# Review of a minibinder series against a 4Fe-4S ferredoxin-type protein

The starting design was a 64-residue minibinder that laid two helices against a 4Fe-4S ferredoxin-type domain-containing protein from Eubacteriales.

Target sequence: MKELFYPDKEKCIRCRWCAEICPMGVIDLTKDGYPTPVEEAFNLCINCGYCVDVCESAAFYHAVRKRNTTSKAAKKRLQRKREVNKLLGKPYKRL

Starting design: PSEEEKQKILEGLVVIMSFIVREIVKEVKKDPSLSEKEKKIIIRILKNIAIKFRNDVKRILAQQ

In silico complex, binder last:
């Protein structure tokens, strides 16, 4: 069984956007800043593909989803999450 | 509301829904009255509800 997702470390620029955008909070960062799934990720991921969509360097591989939107739409999605987190007083937290 | 406002509202609702689901999962995981089997069932139901809601939002936005 393949992992739920993993980065191509040669392409990944460690921007952390995939971890930030994940609506279910199932993407953690290694000490080196690369995305890694949390223990519960397989059980909680809703297969939305937001993480793949937001990765502009095409470095994010997901077992279920390929990139399926524009960079502009993906950035809007990220910005809306930041706005909601700000309104709620809830900075990003991993599950 | 304008189409831009509708999109902002609906996509914002997905974010809020996801936050609520995550908080419920945290409470389920630390509840000592629940067996590990019961925790898995509840979390799976919550995941399915989140998937349905997000797919409904996607469908509504695609209709405009």
């Amino acid at each position: 069984m393949k992992e739920l997702f993993y980065p191509d470390k040669e392409k990944c620029i460690r921007c952390r956007w995939c971890a930030e955008i994940c609506p279910m909070g199932v993407i953690d960062l290694t000490k080196d800043g690369y995305p890694t799934p949390v223990e519960e990720a397989f059980n909680l991921c809703i297969n939305c593909g937001y993480c793949v969509d937001v990765c502009e360097s095409a470095a994010f591989y997901h077992a279920v989803r390929k990139r399926n939107t524009t960079s502009k739409a993906a950035k809007k999605r990220l910005q809306r999450k930041r706005e909601v987190n700000k309104l709620l007083g809830k900075p990003y937290k991993r599950l | 509301p304008s189409e831009e406002e509708k999109q902002k509202i609906l996509e914002g609702l997905v974010v809020i829904m996801s936050f609520i689901v995550r908080e419920i999962v945290k409470e389920v995981k630390k509840d000592p009255s629940l067996s590990e089997k019961e925790k898995k069932i509840i979390i799976r139901i919550l995941k399915n509800i989140a998937i349905k809601f997000r797919n409904d939002v996607k469908r509504i936005l695609a209709q405009q």

Along the binder's first helix, Q7, E11, V15 and I16 met a target helix bearing R80, K81 and V84, while binder S18, V21 and R22 covered the target loop at P23 and M24. From the second helix, K47, I51 and R54 reached the target stretch between F42 and Y50.

All structures and binding outcomes here were computed, and none was checked by experiment. Each mutant was made from the current lead, initially the starting design, and compared with it.

## 1. V15E

V15E was evaluated and predicted to bind more weakly than the current lead. In the first helix, V15 had rested against target K81 and V84; with glutamate there, the binder could not be placed reliably. Despite the nearby lysine, this site probably favored a nonpolar side chain, since burying a carboxylate means stripping away its water.

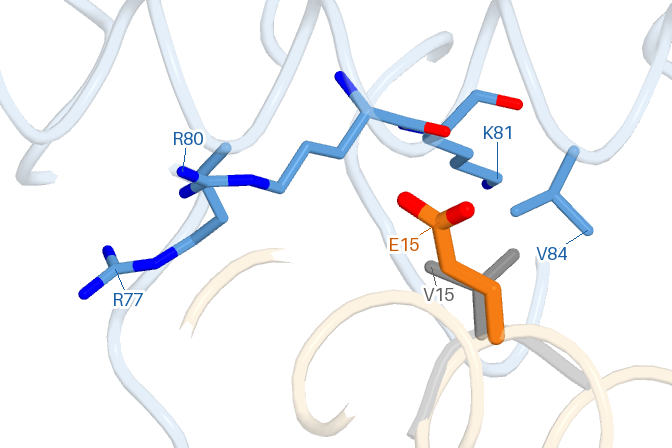
V15E laid onto the earlier design's pose, with the old side chain gray, the new one orange, and target R77, R80, K81 and V84 blue. Throughout, dashed lines are the polar contacts of just the one model drawn; the description keeps to bonds found in a majority of the models.

## 2. R22Q

By the model's reckoning, R22Q was as good a binder as the current lead, which stayed in place. R22, in the first helix, had touched target M24 and L95 and hydrogen-bonded to the K93 backbone. Glutamine kept the packing and bonded to the backbone of target P23 instead, suggesting that a positive charge was not required here.

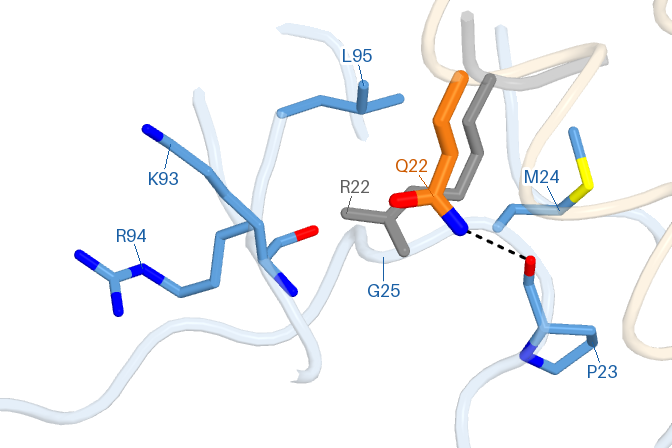
R22Q beside target P23, M24, K93 and L95.

## 3. R22D

Predicted affinity following R22D turned out lower. No dependable pose emerged to show what became of the arginine's contacts with target M24, K93 and L95. Aspartate is short, negative and unable to donate a side-chain hydrogen bond, so it may have been a poor partner for the backbone carbonyls there.

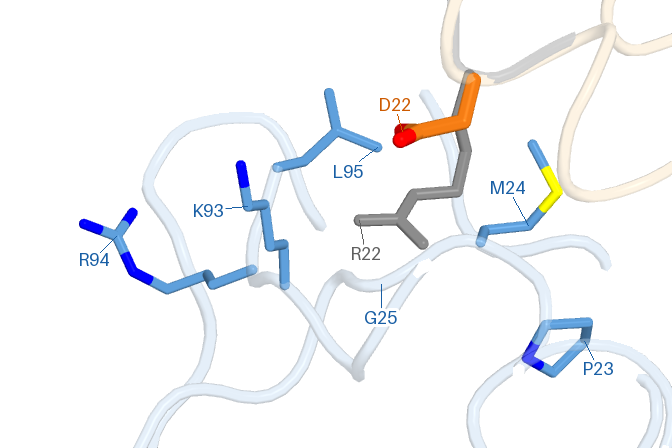
R22D overlaid on the earlier design's pose, near target P23, M24, K93 and L95.

## 4. I51V

The short version for I51V: likely no change in predicted binding. The smaller valine preserved this second-helix position's contact with target I46, which apparently did not depend on the extra carbon. Elsewhere, binder E11 lost its packing with target R80, and binder K47 its bond to the target F42 backbone. Isoleucine was retained.

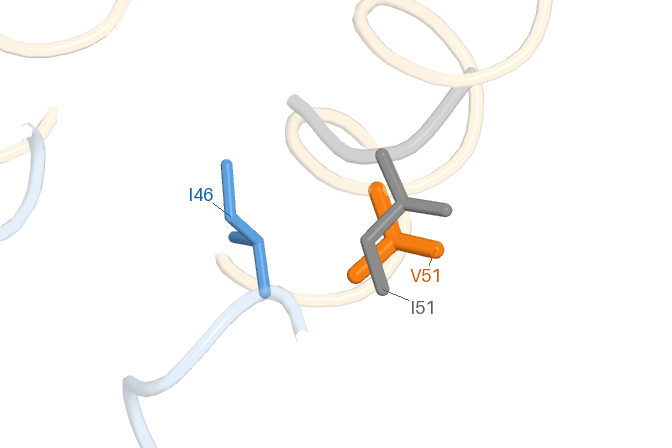
I51V next to target I46.

## 5. I16H

Carrying I16H, the binder formed a modelled interaction weaker than that of the current lead. I16, in the first helix, had leaned against target V84, and the mutant's placement was uncertain. A polar imidazole ring plausibly suited that nonpolar surface less well than an aliphatic side chain.

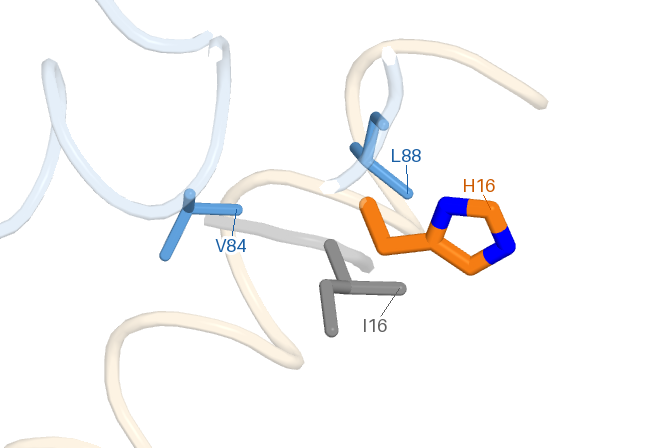
I16H with target V84 and L88.

## 6. K47S

On evaluation, K47S was expected to bind about as strongly as the current lead, and it was not kept. From the second helix, lysine had contacted target L44 and hydrogen-bonded to the backbones of F42 and C45. Serine bonded to the target N43 backbone instead. Binder F19 and K26 gained contacts with target L88 and L95, respectively, while binder R54 lost its packing against target Y50. These gains and losses may have cancelled.

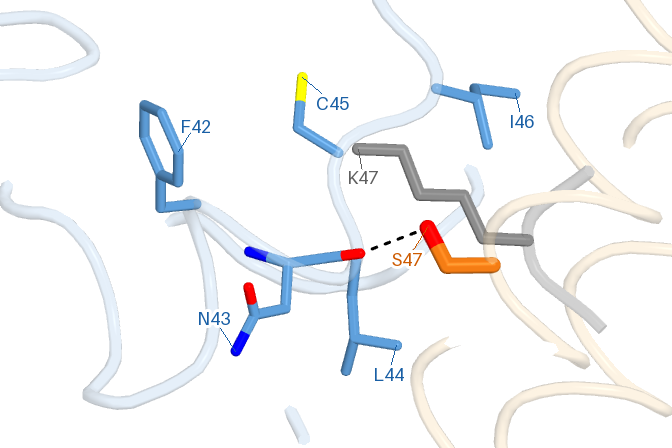
K47S alongside the target stretch from F42 to I46.

## 7. S18P

The model rated S18P about as good a binder as the current lead, and serine stayed. S18 had sat against target P23, but the proline mutant yielded no trustworthy pose, so contacts could not explain the tie. Proline also tends to disturb helices, another reason for caution about this first-helix replacement.

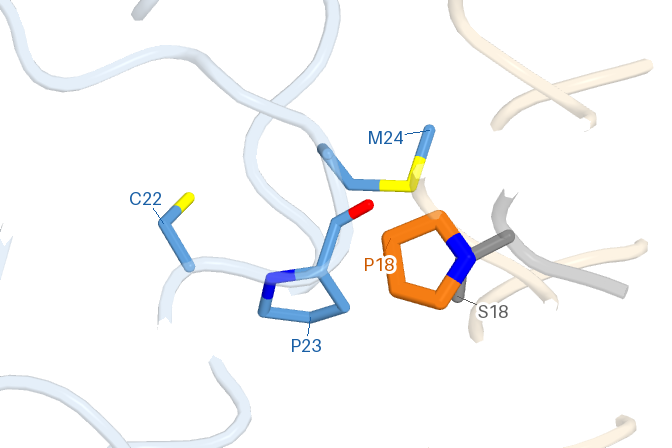
S18P superimposed on the earlier design's pose, by target C22, P23 and M24.

## 8. E11S

Computed affinity after E11S came out lower. E11, early in the first helix, had lain against target R80, and the mutant could not be positioned with confidence. Serine removed both reach and negative charge, and the charge probably mattered opposite this basic target helix.

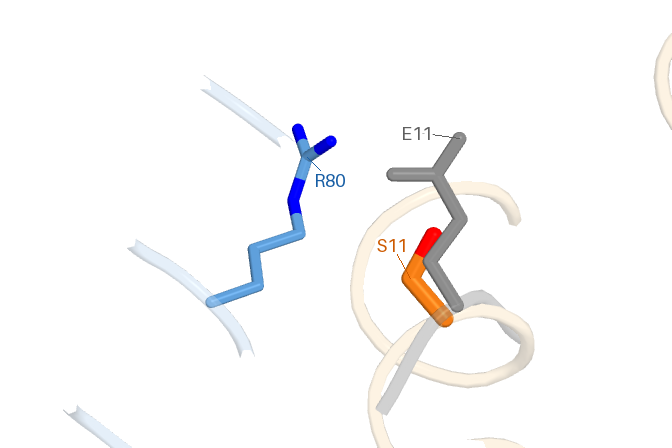
E11S laid onto the earlier design's pose, facing target R80.

## 9. V15F

In brief, the prediction for V15F was far better binding. Where valine had met target K81 and V84, phenylalanine also reached P23, Y50, R77 and R80. The ring appeared to fill a space between the target's loop and helices, lined by nonpolar groups and the hydrocarbon stems of basic side chains.

Binder F19 also gained contact with target L88, although binder K47 lost its bond to the target C45 backbone and binder R54 its packing with target Y50. This mutant became the current lead.

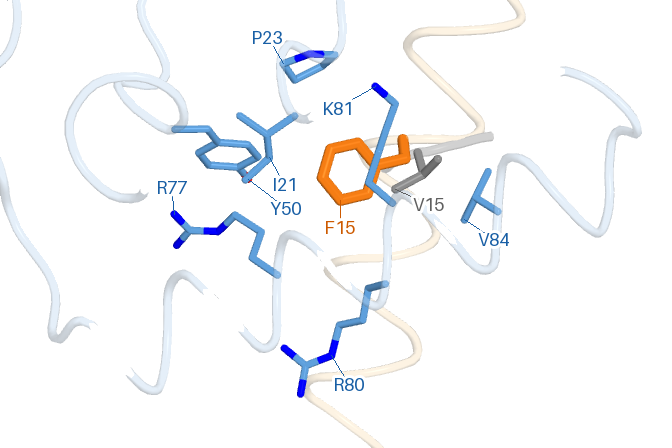
V15F among target I21, P23, Y50, R77, R80, K81 and V84.

## 10. V14Q

With V14Q, the binder's predicted interaction was weaker than that of the current lead. V14, next to F15 in the first helix, had only grazed target Y50, and glutamine merely brushed target I46 and Y50. Such faint contacts did not explain the decline, though a longer polar side chain may have been harder to accommodate.

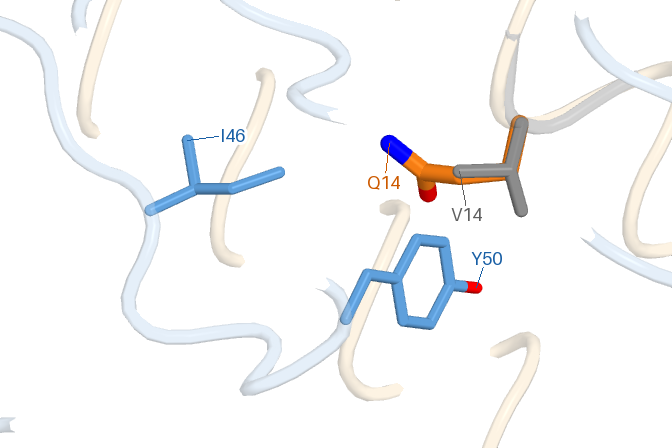
V14Q near target I46 and Y50.

## 11. V25M

V25M was computed to bind about as strongly as the current lead. Methionine, late in the first helix, kept valine's contact with target L44 and extended to target M24. The added contact may have been offset by the cost of ordering a flexible side chain. The replacement was not carried forward.

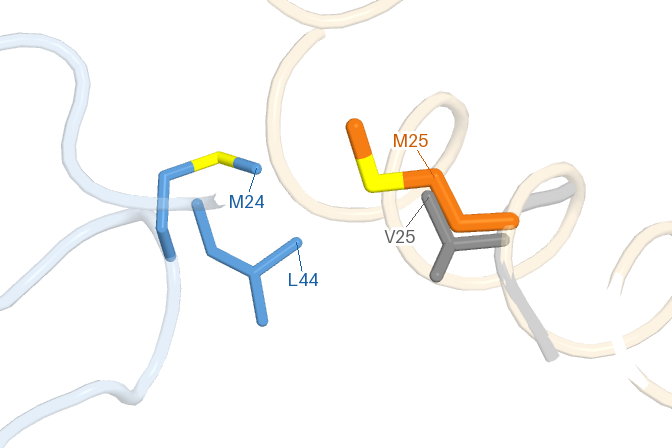
V25M with target M24 and L44.

## 12. E11D

By the model's estimate, E11D was a stronger binder than the current lead. With F15 present, binder E11 had already formed salt bridges with target R77 and R80 and rested against R80. Aspartate kept all of this and packed against R77 too, so the shorter acid may have let the helix settle more snugly.

Elsewhere, binder V14 gained contact with target P23, binder S18 bonded to that proline's backbone, and binder I43 met target L44. Binder I16 and R54 lost their packing with target V84 and I46, respectively, and binder R22 lost a bond to the target M24 backbone. The current lead became E11D/V15F.

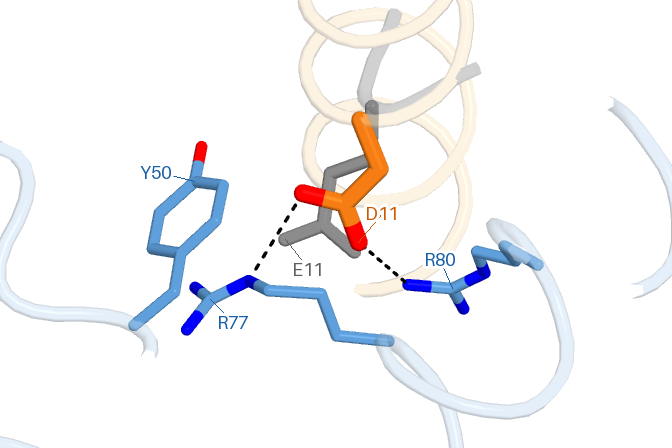
E11D facing target Y50, R77 and R80.

## 13. S18G

Modelled affinity following S18G was essentially unchanged, and serine was kept. Glycine gave up serine's packing and hydrogen bond with target P23, only skimming P23 and M24, and binder R54 lost packing with target Y50. New contacts may have compensated: binder D11 bonded to target Y50, while binder F15 and M17 reached target I21 and M24, respectively.

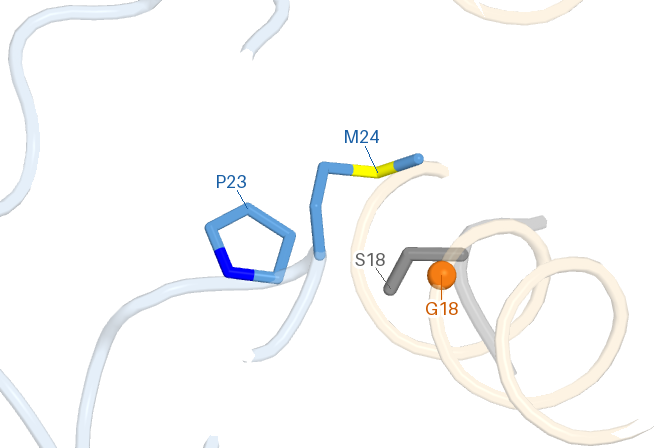
S18G beside target P23 and M24.

## 14. V14T

The short version for V14T: no expected change in binding. Threonine, branched like valine and similar in size, kept the contacts with target P23 and Y50, and binder D11 gained a hydrogen bond to that tyrosine. Taken with V14Q, this suggested that compact shape mattered more than strict hydrophobicity. The current lead kept valine.

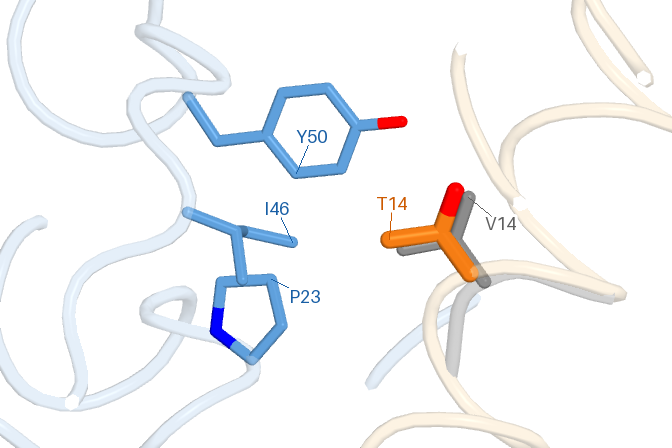
V14T near target P23, I46 and Y50.

## 15. R44K

Carrying R44K, the binder formed a predicted interaction that roughly matched that of the current lead. Both side chains made only glancing contact with target N43 from the second helix. Exchanging basic residues at the rim of the interface presumably altered little, and arginine remained.

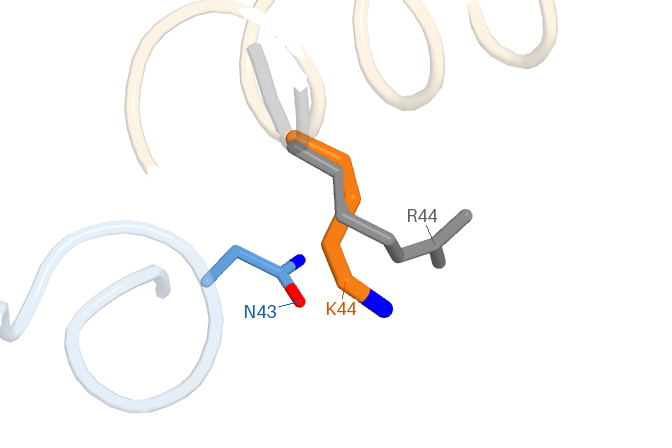
R44K next to target N43.

## 16. R22E

R22E was evaluated and predicted to bind more weakly than the current lead. In that design, R22 lay against target M24, close to the like charge of target K81. Glutamate gave up the M24 contact and formed salt bridges with target K90 and K93, while binder I43 and A50 picked up target N43 and M24, respectively.

Salt bridges to flexible lysines are often worth little. Since glutamine had been tolerated and both acids fared worse, negative charge beside the target's M24 loop was a plausible cause.

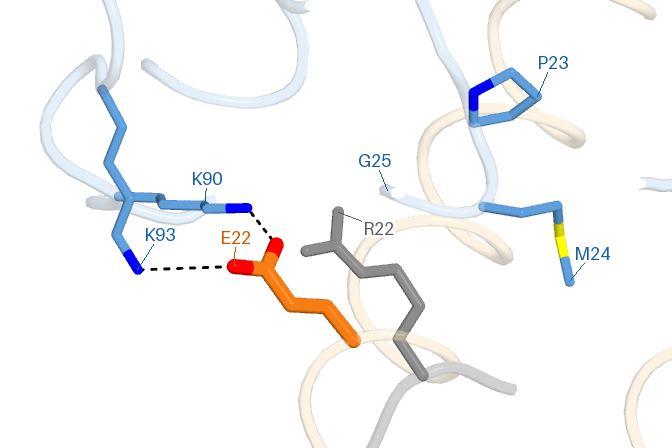
R22E with target P23, M24, G25, K90 and K93.

## 17. D11W

The model judged D11W a weaker binder than the current lead. Tryptophan lay against target K76 and R77 but could not make aspartate's salt bridges with R77 and R80. Binder E4 also lost its salt bridge to target K76, and at target P23 the packing from binder V14 and the hydrogen bond from binder S18 disappeared. Gains elsewhere, including binder R54 against target I46, apparently did not make up for the lost charge pairing.

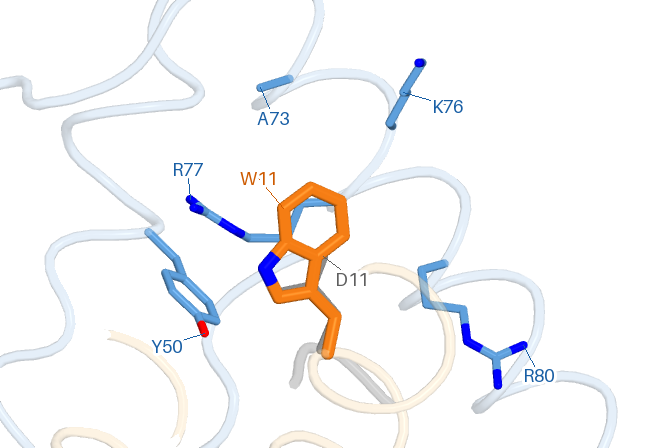
D11W among target Y50, A73, K76, R77 and R80.

## 18. S18R

Predicted affinity following S18R turned out far lower. Serine had fitted against target P23 and bonded to its backbone, whereas the arginine mutant had no reliable placement. Given the ties for glycine and, less securely, proline, the lost hydrogen bond was an unlikely explanation. More probably, a long, positive side chain did not fit so close to the target loop.

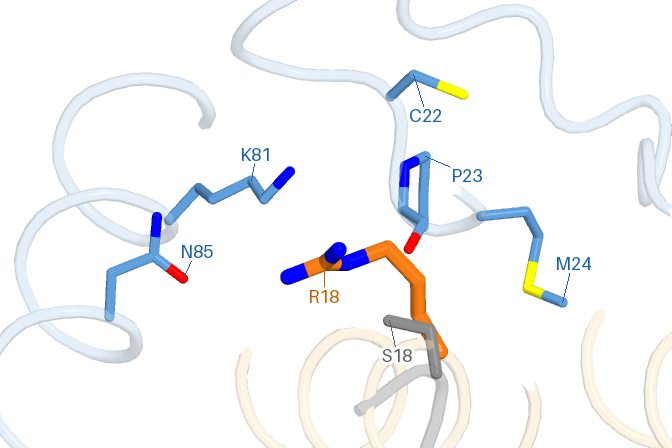
S18R overlaid on the earlier design's pose, near target C22, P23, M24, K81 and N85.

## The final design and what the target favored

The best design overall was E11D/V15F, predicted to bind far better than the start, with a confidently modelled interface.

Final sequence: PSEEEKQKILDGLVFIMSFIVREIVKEVKKDPSLSEKEKKIIIRILKNIAIKFRNDVKRILAQQ

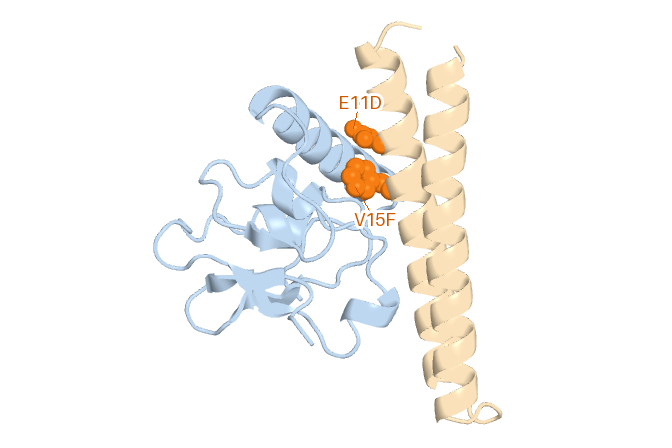
The whole final complex, with the target pale blue, the binder pale orange, and the side chains of binder D11 and F15 as orange spheres.

Above all, the predictions favored phenylalanine at binder position 15, reaching target P23, Y50 and the helix from R77 to V84. Next came an acid at position 11, preferably aspartate, paired with target R77 and R80. Around these, they favored a compact branched residue at 14, a small one at 18, and arginine or glutamine at 22 against target M24. Isoleucine was preferred to histidine at 16, though only the starting design was tested there.

The binder's second helix covered target F42 to Y50 through I43, K47, I51 and R54. The replacements tried at binder positions 44, 47 and 51, like the one at 25, made little predicted difference.

The predictions argued against acids at 15 or 22, removing the acid at 11, glutamine at 14 and, most strongly, a bulky arginine at 18.